Designing a helical minibinder against a bacterial thioredoxin-like protein

This site asks a binder to cover a greasy patch of leucine, isoleucine and methionine side chains while also accommodating polar loops and a rim bearing both positive and negative charges. The target is a bacterial thioredoxin-like fold domain-containing protein, and the binder is a 75-residue minibinder that meets it with two helices. All structures and effects on binding described here come from computation, not experiment.

Target sequence: MKIQVLGTGCAKCEKLAEHAHQAVERAGLTDAAVEKVKDLKEIMAFGVMKTPALAVDGEVKISGRVPEVEEIVDILKGIRQA

Starting binder sequence: SRRQLRQIRSIIEAAPPILRILPELEAELREAERNAGARGGRARVRQKRMNIIIMQRLYINILEQLAEDIRAALQ

Backbone model:
Amino acid sequence: MKIQVLGTGCAKCEKLAEHAHQAVERAGLTDAAVEKVKDLKEIMAFGVMKTPALAVDGEVKISGRVPEVEEIVDILKGIRQA
Amino acid sequence: SRRQLRQIRSIIEAAPPILRILPELEAELREAERNAGARGGRARVRQKRMNIIIMQRLYINILEQLAEDIRAALQ
């Protein structure tokens, strides 16, 4: 499972990365990788117009806001159970 | 704080690449328009136009993030 935080390193972007790391740990997903995507052309390729954004396995799940850790946990668990 | 300054710097460093990227996307659109009669050409033109819109929107969003982060740092 690849989790990508799309953004430029702004305050909200860093907060999303923190919440994503916490969600992975809380969900017990030891094989999940969280990475940051800062390159603007790569972000554009996801179709994202607002950062920060959260993508899981190439699919954008959240854009333009910082969800609470539990919301990300629910997203990740929904994907794993599918 | 030092954390806030790093965050602001990161945003500032993200903005100059747009000055290079937008001309590149415009050139890609012009190429797609020259070949619009080929198979799939209209779809390619639409995608290239969308890429420009997306990058312009990202640029505005980056500036909004910068303003927000600066405002927070001044409090």

Each variant is made from, and compared with, the best design so far, called the template. Mutations are always in the binder.

Q7H replaces a first-helix glutamine that rests against target Cys10 and Ala11. The variant's predicted grip on the target is no tighter or looser than before. His7 keeps those contacts and reaches target Glu14, apparently to little benefit. The template stays.

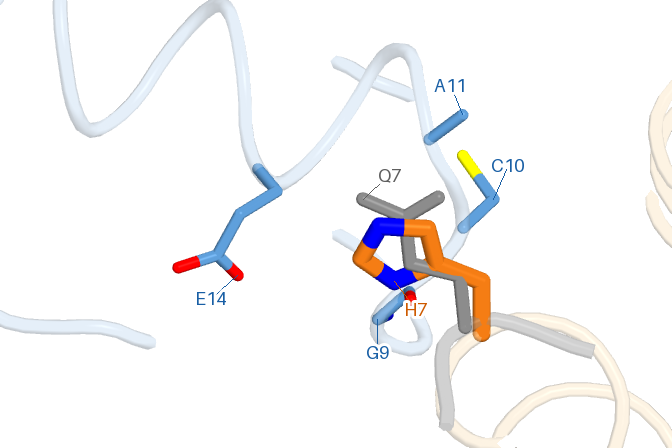
Q7H beside target Gly9, Cys10, Ala11 and Glu14, with the old side chain gray, the new one orange and target residues blue. Here and below, any dashes link polar atoms that lie close in one sampled model; a bond that most other predictions lack is treated as absent in the text.

Q65V changes a second-helix glutamine that touches target Cys10 and hydrogen-bonds to Thr51, including its backbone. With this mutation, affinity will probably stay put. Val65 keeps only the Cys10 contact. The lost bonds may do little more than repay the cost of removing water from the glutamine's amide. The template is unchanged.

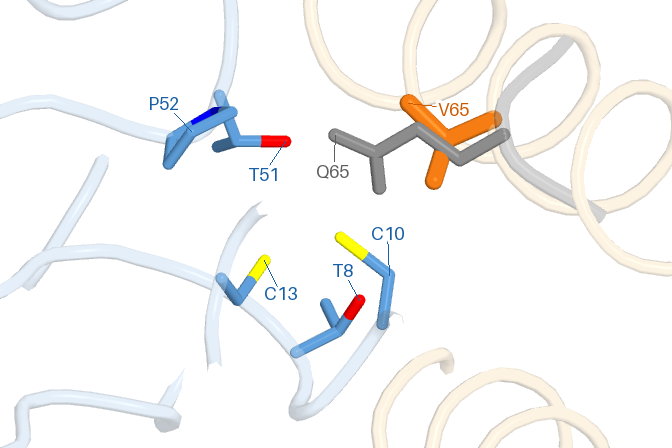
Q65V with target Thr8, Cys10, Cys13, Thr51 and Pro52.

A14E puts an acid in place of a first-helix alanine lying against target Thr8. What it does to modelled binding is essentially nothing. Glu14 of the binder only grazes target Thr8 and Gly9, and binder Ile62 loses touch with Thr8. The longer side chain seems to find no useful partner, and Ala14 stays.

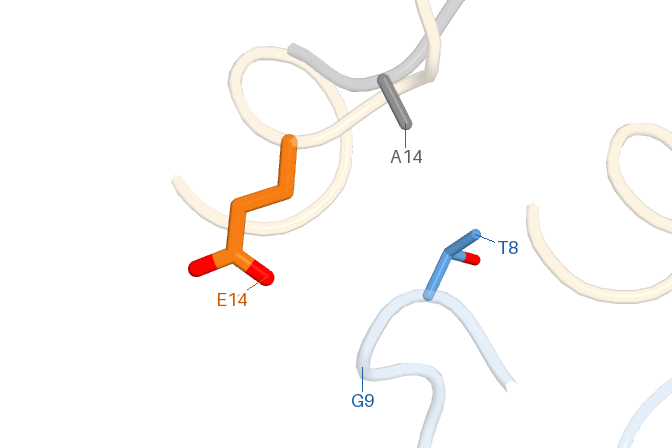
A14E near target Thr8 and Gly9, with the old binder laid onto the new pose.

D69G removes a second-helix aspartate that hydrogen-bonds to the backbone of target Ala11. The mutation keeps predicted affinity at baseline. Gly69 makes no lasting contact, but binder Arg3 gains a salt bridge to target Glu14, which may offset the loss. Asp69 remains.

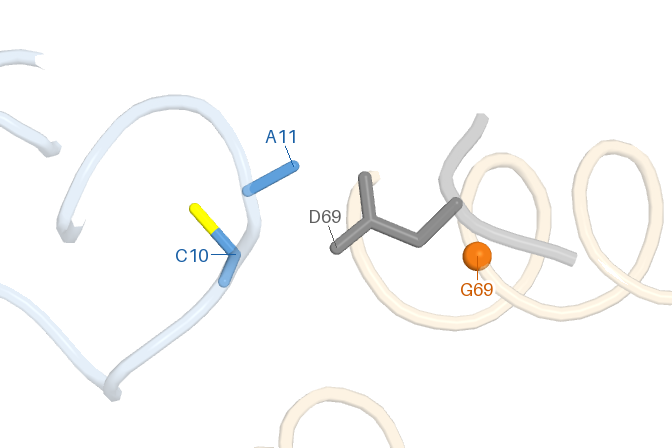
D69G with target Cys10 and Ala11.

I21V shortens a first-helix isoleucine that lies across target Leu40 and Lys41. The computed grip is about as tight as before. Val21 touches only Lys41, and binder Ile62 slips away from target Thr8 and Leu40. Slightly thinner coverage of Leu40 appears tolerable, and the template stands.

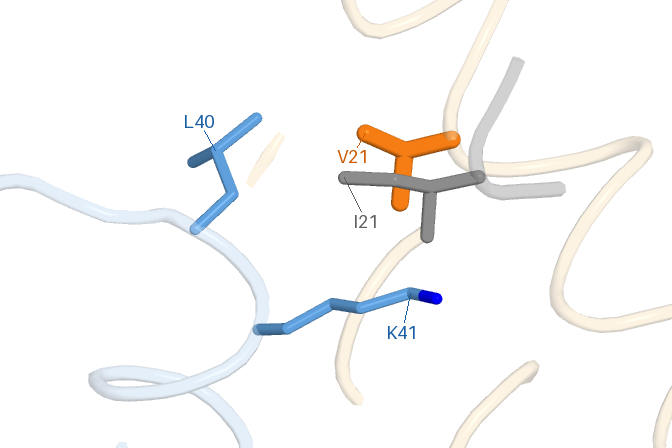
I21V with target Leu40 and Lys41.

P17E replaces a first-helix proline that has no consistent contact with the target. In this case affinity will probably increase, and the variant becomes the template. Glu17 merely brushes target Leu40, while binder Gln7 gains target Glu14 and binder Leu58 loses Met44 and Val48. These contacts offer no clear explanation. Proline lacks the backbone NH that a helix uses for hydrogen bonding, so removing it may steady the helix.

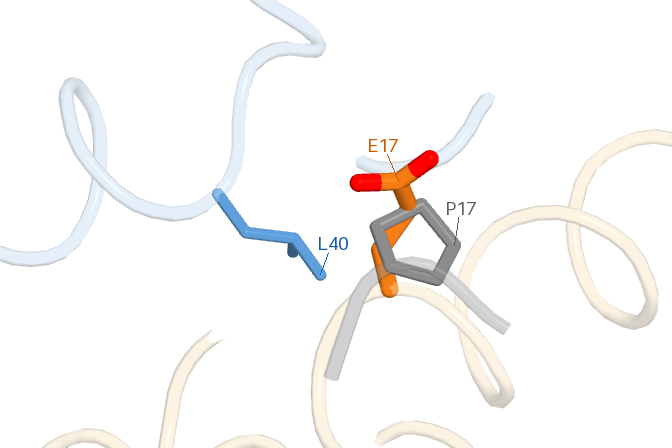
P17E beside target Leu40.

D69E lengthens the aspartate that now both touches target Ala11 and hydrogen-bonds to its backbone. Relative to the template, it reduces predicted binding and is set aside. Glu69 keeps the hydrogen bond but not the close packing, and binder Gln7 and Ser10 lose target Glu14 and Gly9, respectively. In this background, the extra methylene may shift how the binder sits on the loop.

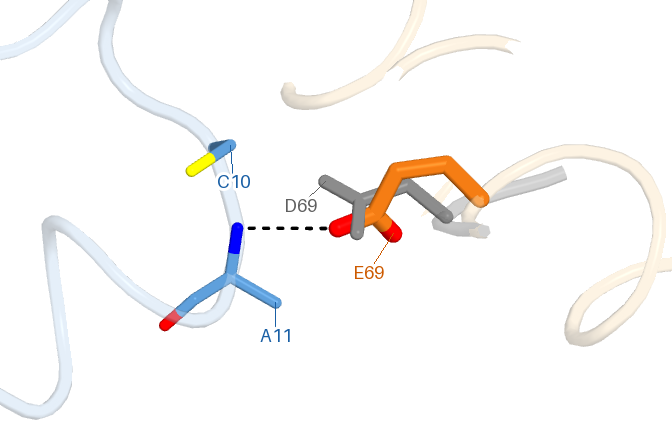
D69E with target Cys10 and Ala11.

Q7R replaces the glutamine that now touches target Cys10, Ala11 and Glu14 and hydrogen-bonds to that glutamate. It lowers computed affinity, so Gln7 stays. Despite its complementary charge, Arg7 forms no salt bridge and loses Glu14 altogether, while binder Ser10 leaves target Gly9. Arginine may be too long for a space that accommodates glutamine or histidine.

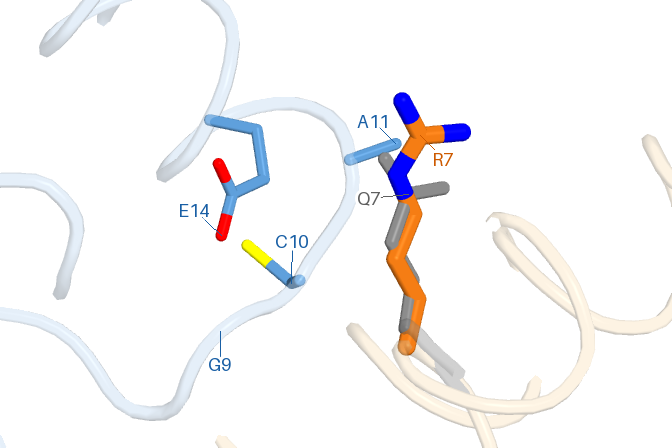
Q7R with target Gly9, Cys10, Ala11 and Glu14.

I11L swaps a first-helix isoleucine against target Cys10 for its isomer. The variant's predicted grip is tighter, making it the new template. Leu11 still touches Cys10, binder Glu17 settles against target Leu40, and binder Gln65 gives up a hydrogen bond to target Thr8. Leucine is unbranched at the beta carbon and favors helices, so the gain may come from better shape or a steadier backbone.

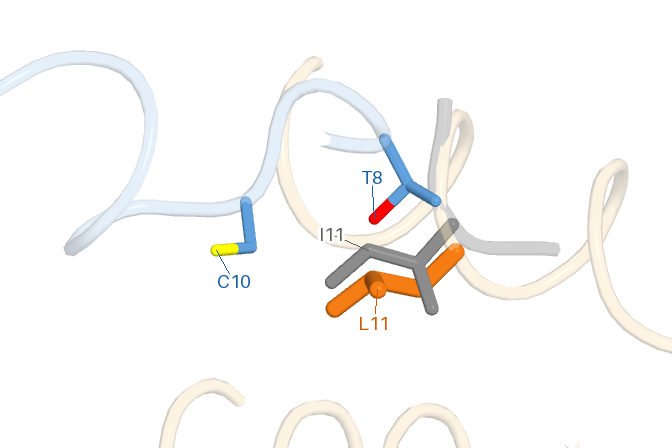
I11L with target Thr8 and Cys10.

L11Q/E17W/E68R changes the leucine on target Cys10, the glutamate on Leu40, and a second-helix glutamate that forms a salt bridge with Lys12. With these mutations, affinity will probably fall sharply, and the template is retained. Gln11 and Trp17 keep their predecessors' partners, but Arg68 puts a positive charge near target Lys12, and binder Leu58 loses Met49. Repulsion is a plausible cause, as is a polar group against Cys10, but the effects cannot be separated.

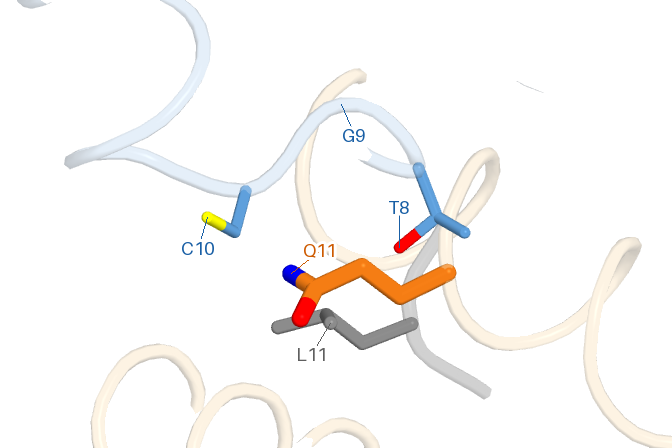
L11Q, one mutation of this variant, with target Thr8, Gly9 and Cys10.

I18A/L63R/D69E alters a first-helix isoleucine touching target Leu40, a second-helix leucine with no regular target partner, and the aspartate bonded to the backbone of Ala11. The combination improves modelled binding, and all three mutations enter the template. Ala18 scarcely reaches Leu40 and Arg63 stays clear of the target, while Glu69 keeps the backbone bond and lies against Cys10 and Ala11. Binder Leu58 and Ile62 regain target Met44 and Leu40, respectively, suggesting that the second helix seats more closely. No single mutation can take the credit, and since D69E alone was unfavorable in an earlier template, its effect may depend on its surroundings.

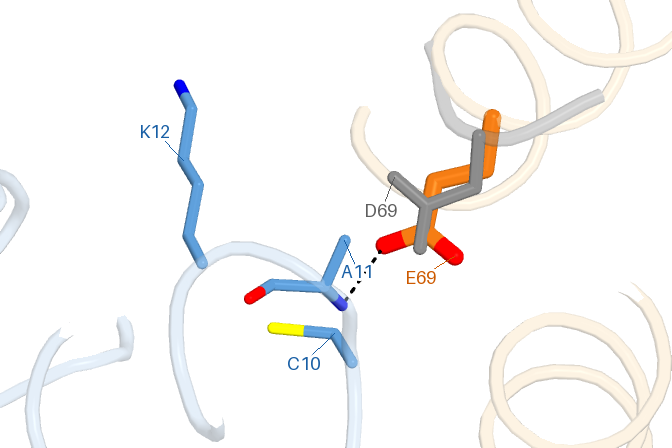
D69E, one mutation of this variant, with target Cys10, Ala11 and Lys12.

Q7Y/L11W/L58M replaces the glutamine on target Cys10, Ala11 and Glu14, the leucine on Cys10, and a second-helix leucine nestled among Ile43, Met44 and Met49. It lowers predicted affinity far below baseline and is dropped. The new residues keep the old contacts, and Met58 adds target Leu40. However, binder Arg3 loses its salt bridge to target Glu18, Asn61 loses its bond to the Thr51 backbone, and binder Glu17 comes near the like-charged target Asp39. The aromatic rings may crowd Cys10 and displace the binder, though Met58 could also contribute.

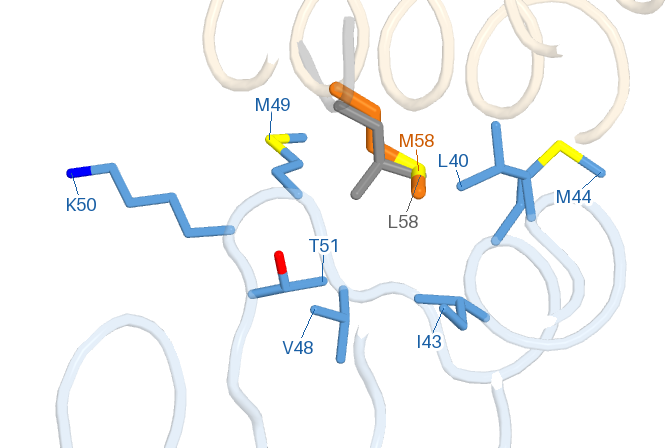
L58M, one mutation of this variant, with target Leu40, Ile43, Met44, Val48, Met49, Lys50 and Thr51.

E17A trims the glutamate resting on target Leu40. The expected grip is no tighter or looser, and Glu17 stays. Ala17 hardly meets Leu40, so neither that contact nor the charge seems necessary. This supports the idea that P17E helped by removing proline.

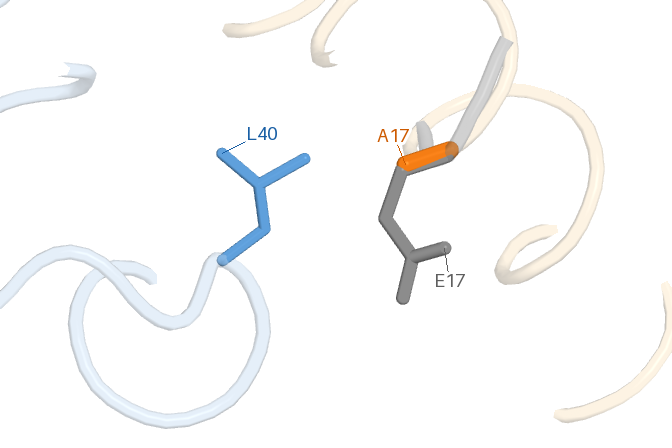
E17A beside target Leu40.

I53V/L58F/E69Q changes a second-helix isoleucine that skims target Met49, the leucine among Ile43, Met44 and Met49, and the glutamate against Cys10 and Ala11. Here affinity will probably decrease greatly, so the template holds. Val53 now rests on Met49, Phe58 adds target Val48, and Gln69 keeps Ala11 but loses Cys10. Binder Asn61 loses target Lys50, Gln65 loses a bond to Thr51, and the salt bridge from Glu68 to target Lys12 breaks. Phenylalanine may prop the second helix away from these partners, although it is not tested alone.

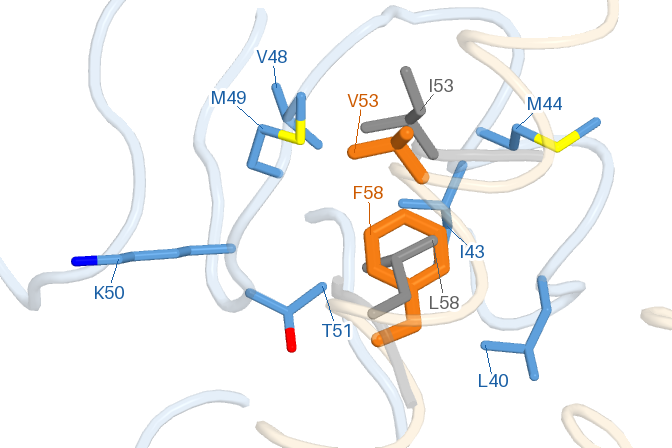
L58F and I53V with target Leu40, Ile43, Met44, Val48, Met49, Lys50 and Thr51.

E24A removes a first-helix glutamate that forms a salt bridge with target Lys41. It does essentially nothing to computed binding and is not kept. Ala24 no longer reaches the target. A salt bridge at the rim competes with water, which may explain its small value.

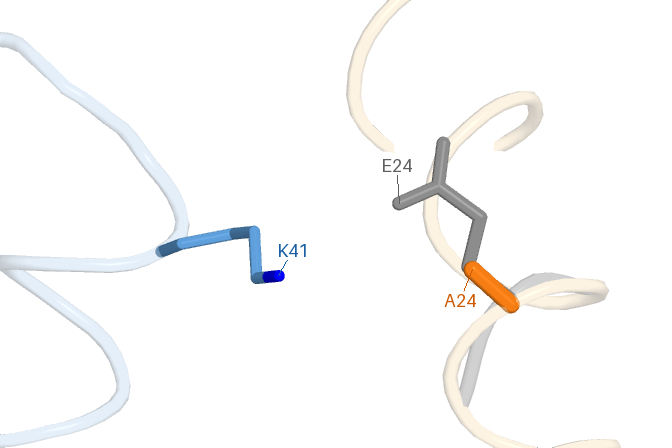
E24A with target Lys41.

E24D shortens that same glutamate, the partner of target Lys41, while preserving its charge. This keeps predicted affinity at baseline, leaving the template as it is. Asp24 also makes no lasting contact, and binder Glu17 approaches target Asp39 without evident cost. The bridge again looks dispensable.

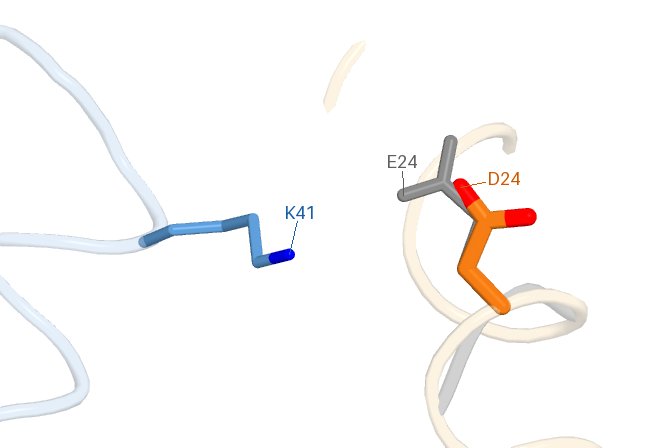
E24D with target Lys41.

The best design overall carries I11L/P17E/I18A/L63R/D69E. It is predicted to bind far better than the starting design, and its interface is modelled with confidence.

Final binder sequence: SRRQLRQIRSLIEAAPEALRILPELEAELREAERNAGARGGRARVRQKRMNIIIMQRLYINIREQLAEEIRAALQ

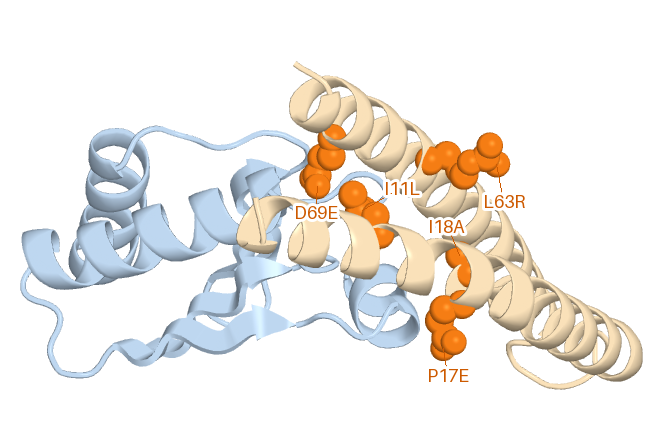
The final complex, with the target pale blue, the binder pale orange and side chains that differ from the start as orange spheres.

The predictions favor a binder that covers target Leu40, Ile43, Met44 and Met49 with medium-sized nonpolar side chains. Binder Ile21, Leu25, Ile54, Met55, Leu58 and Ile62 do this, although most are not tested individually. Against target Cys10, leucine at binder position 11 is preferred to isoleucine, and position 7 accepts glutamine or histidine, while arginine fares worse. Position 17 appears to need a helix-friendly residue such as glutamate or alanine rather than proline.

Among the polar contacts, binder Asn61 bonds to target Thr51, Glu68 pairs with Lys12, and Arg3 pairs with Glu14 and Glu18. These are sensible to preserve, since each large predicted loss disrupts at least one of them. Glu69 is favored only in the company of Ala18 and Arg63. The hydrogen bonds of Gln65 and the salt bridge of Glu24 can each be given up at little computed cost.

The predictions argue against aromatic bulk at binder positions 11 and 58 and a positive charge facing target Lys12, though that evidence comes only from combined mutations. On this target, added local contacts seem to be worth less than keeping both helices well seated.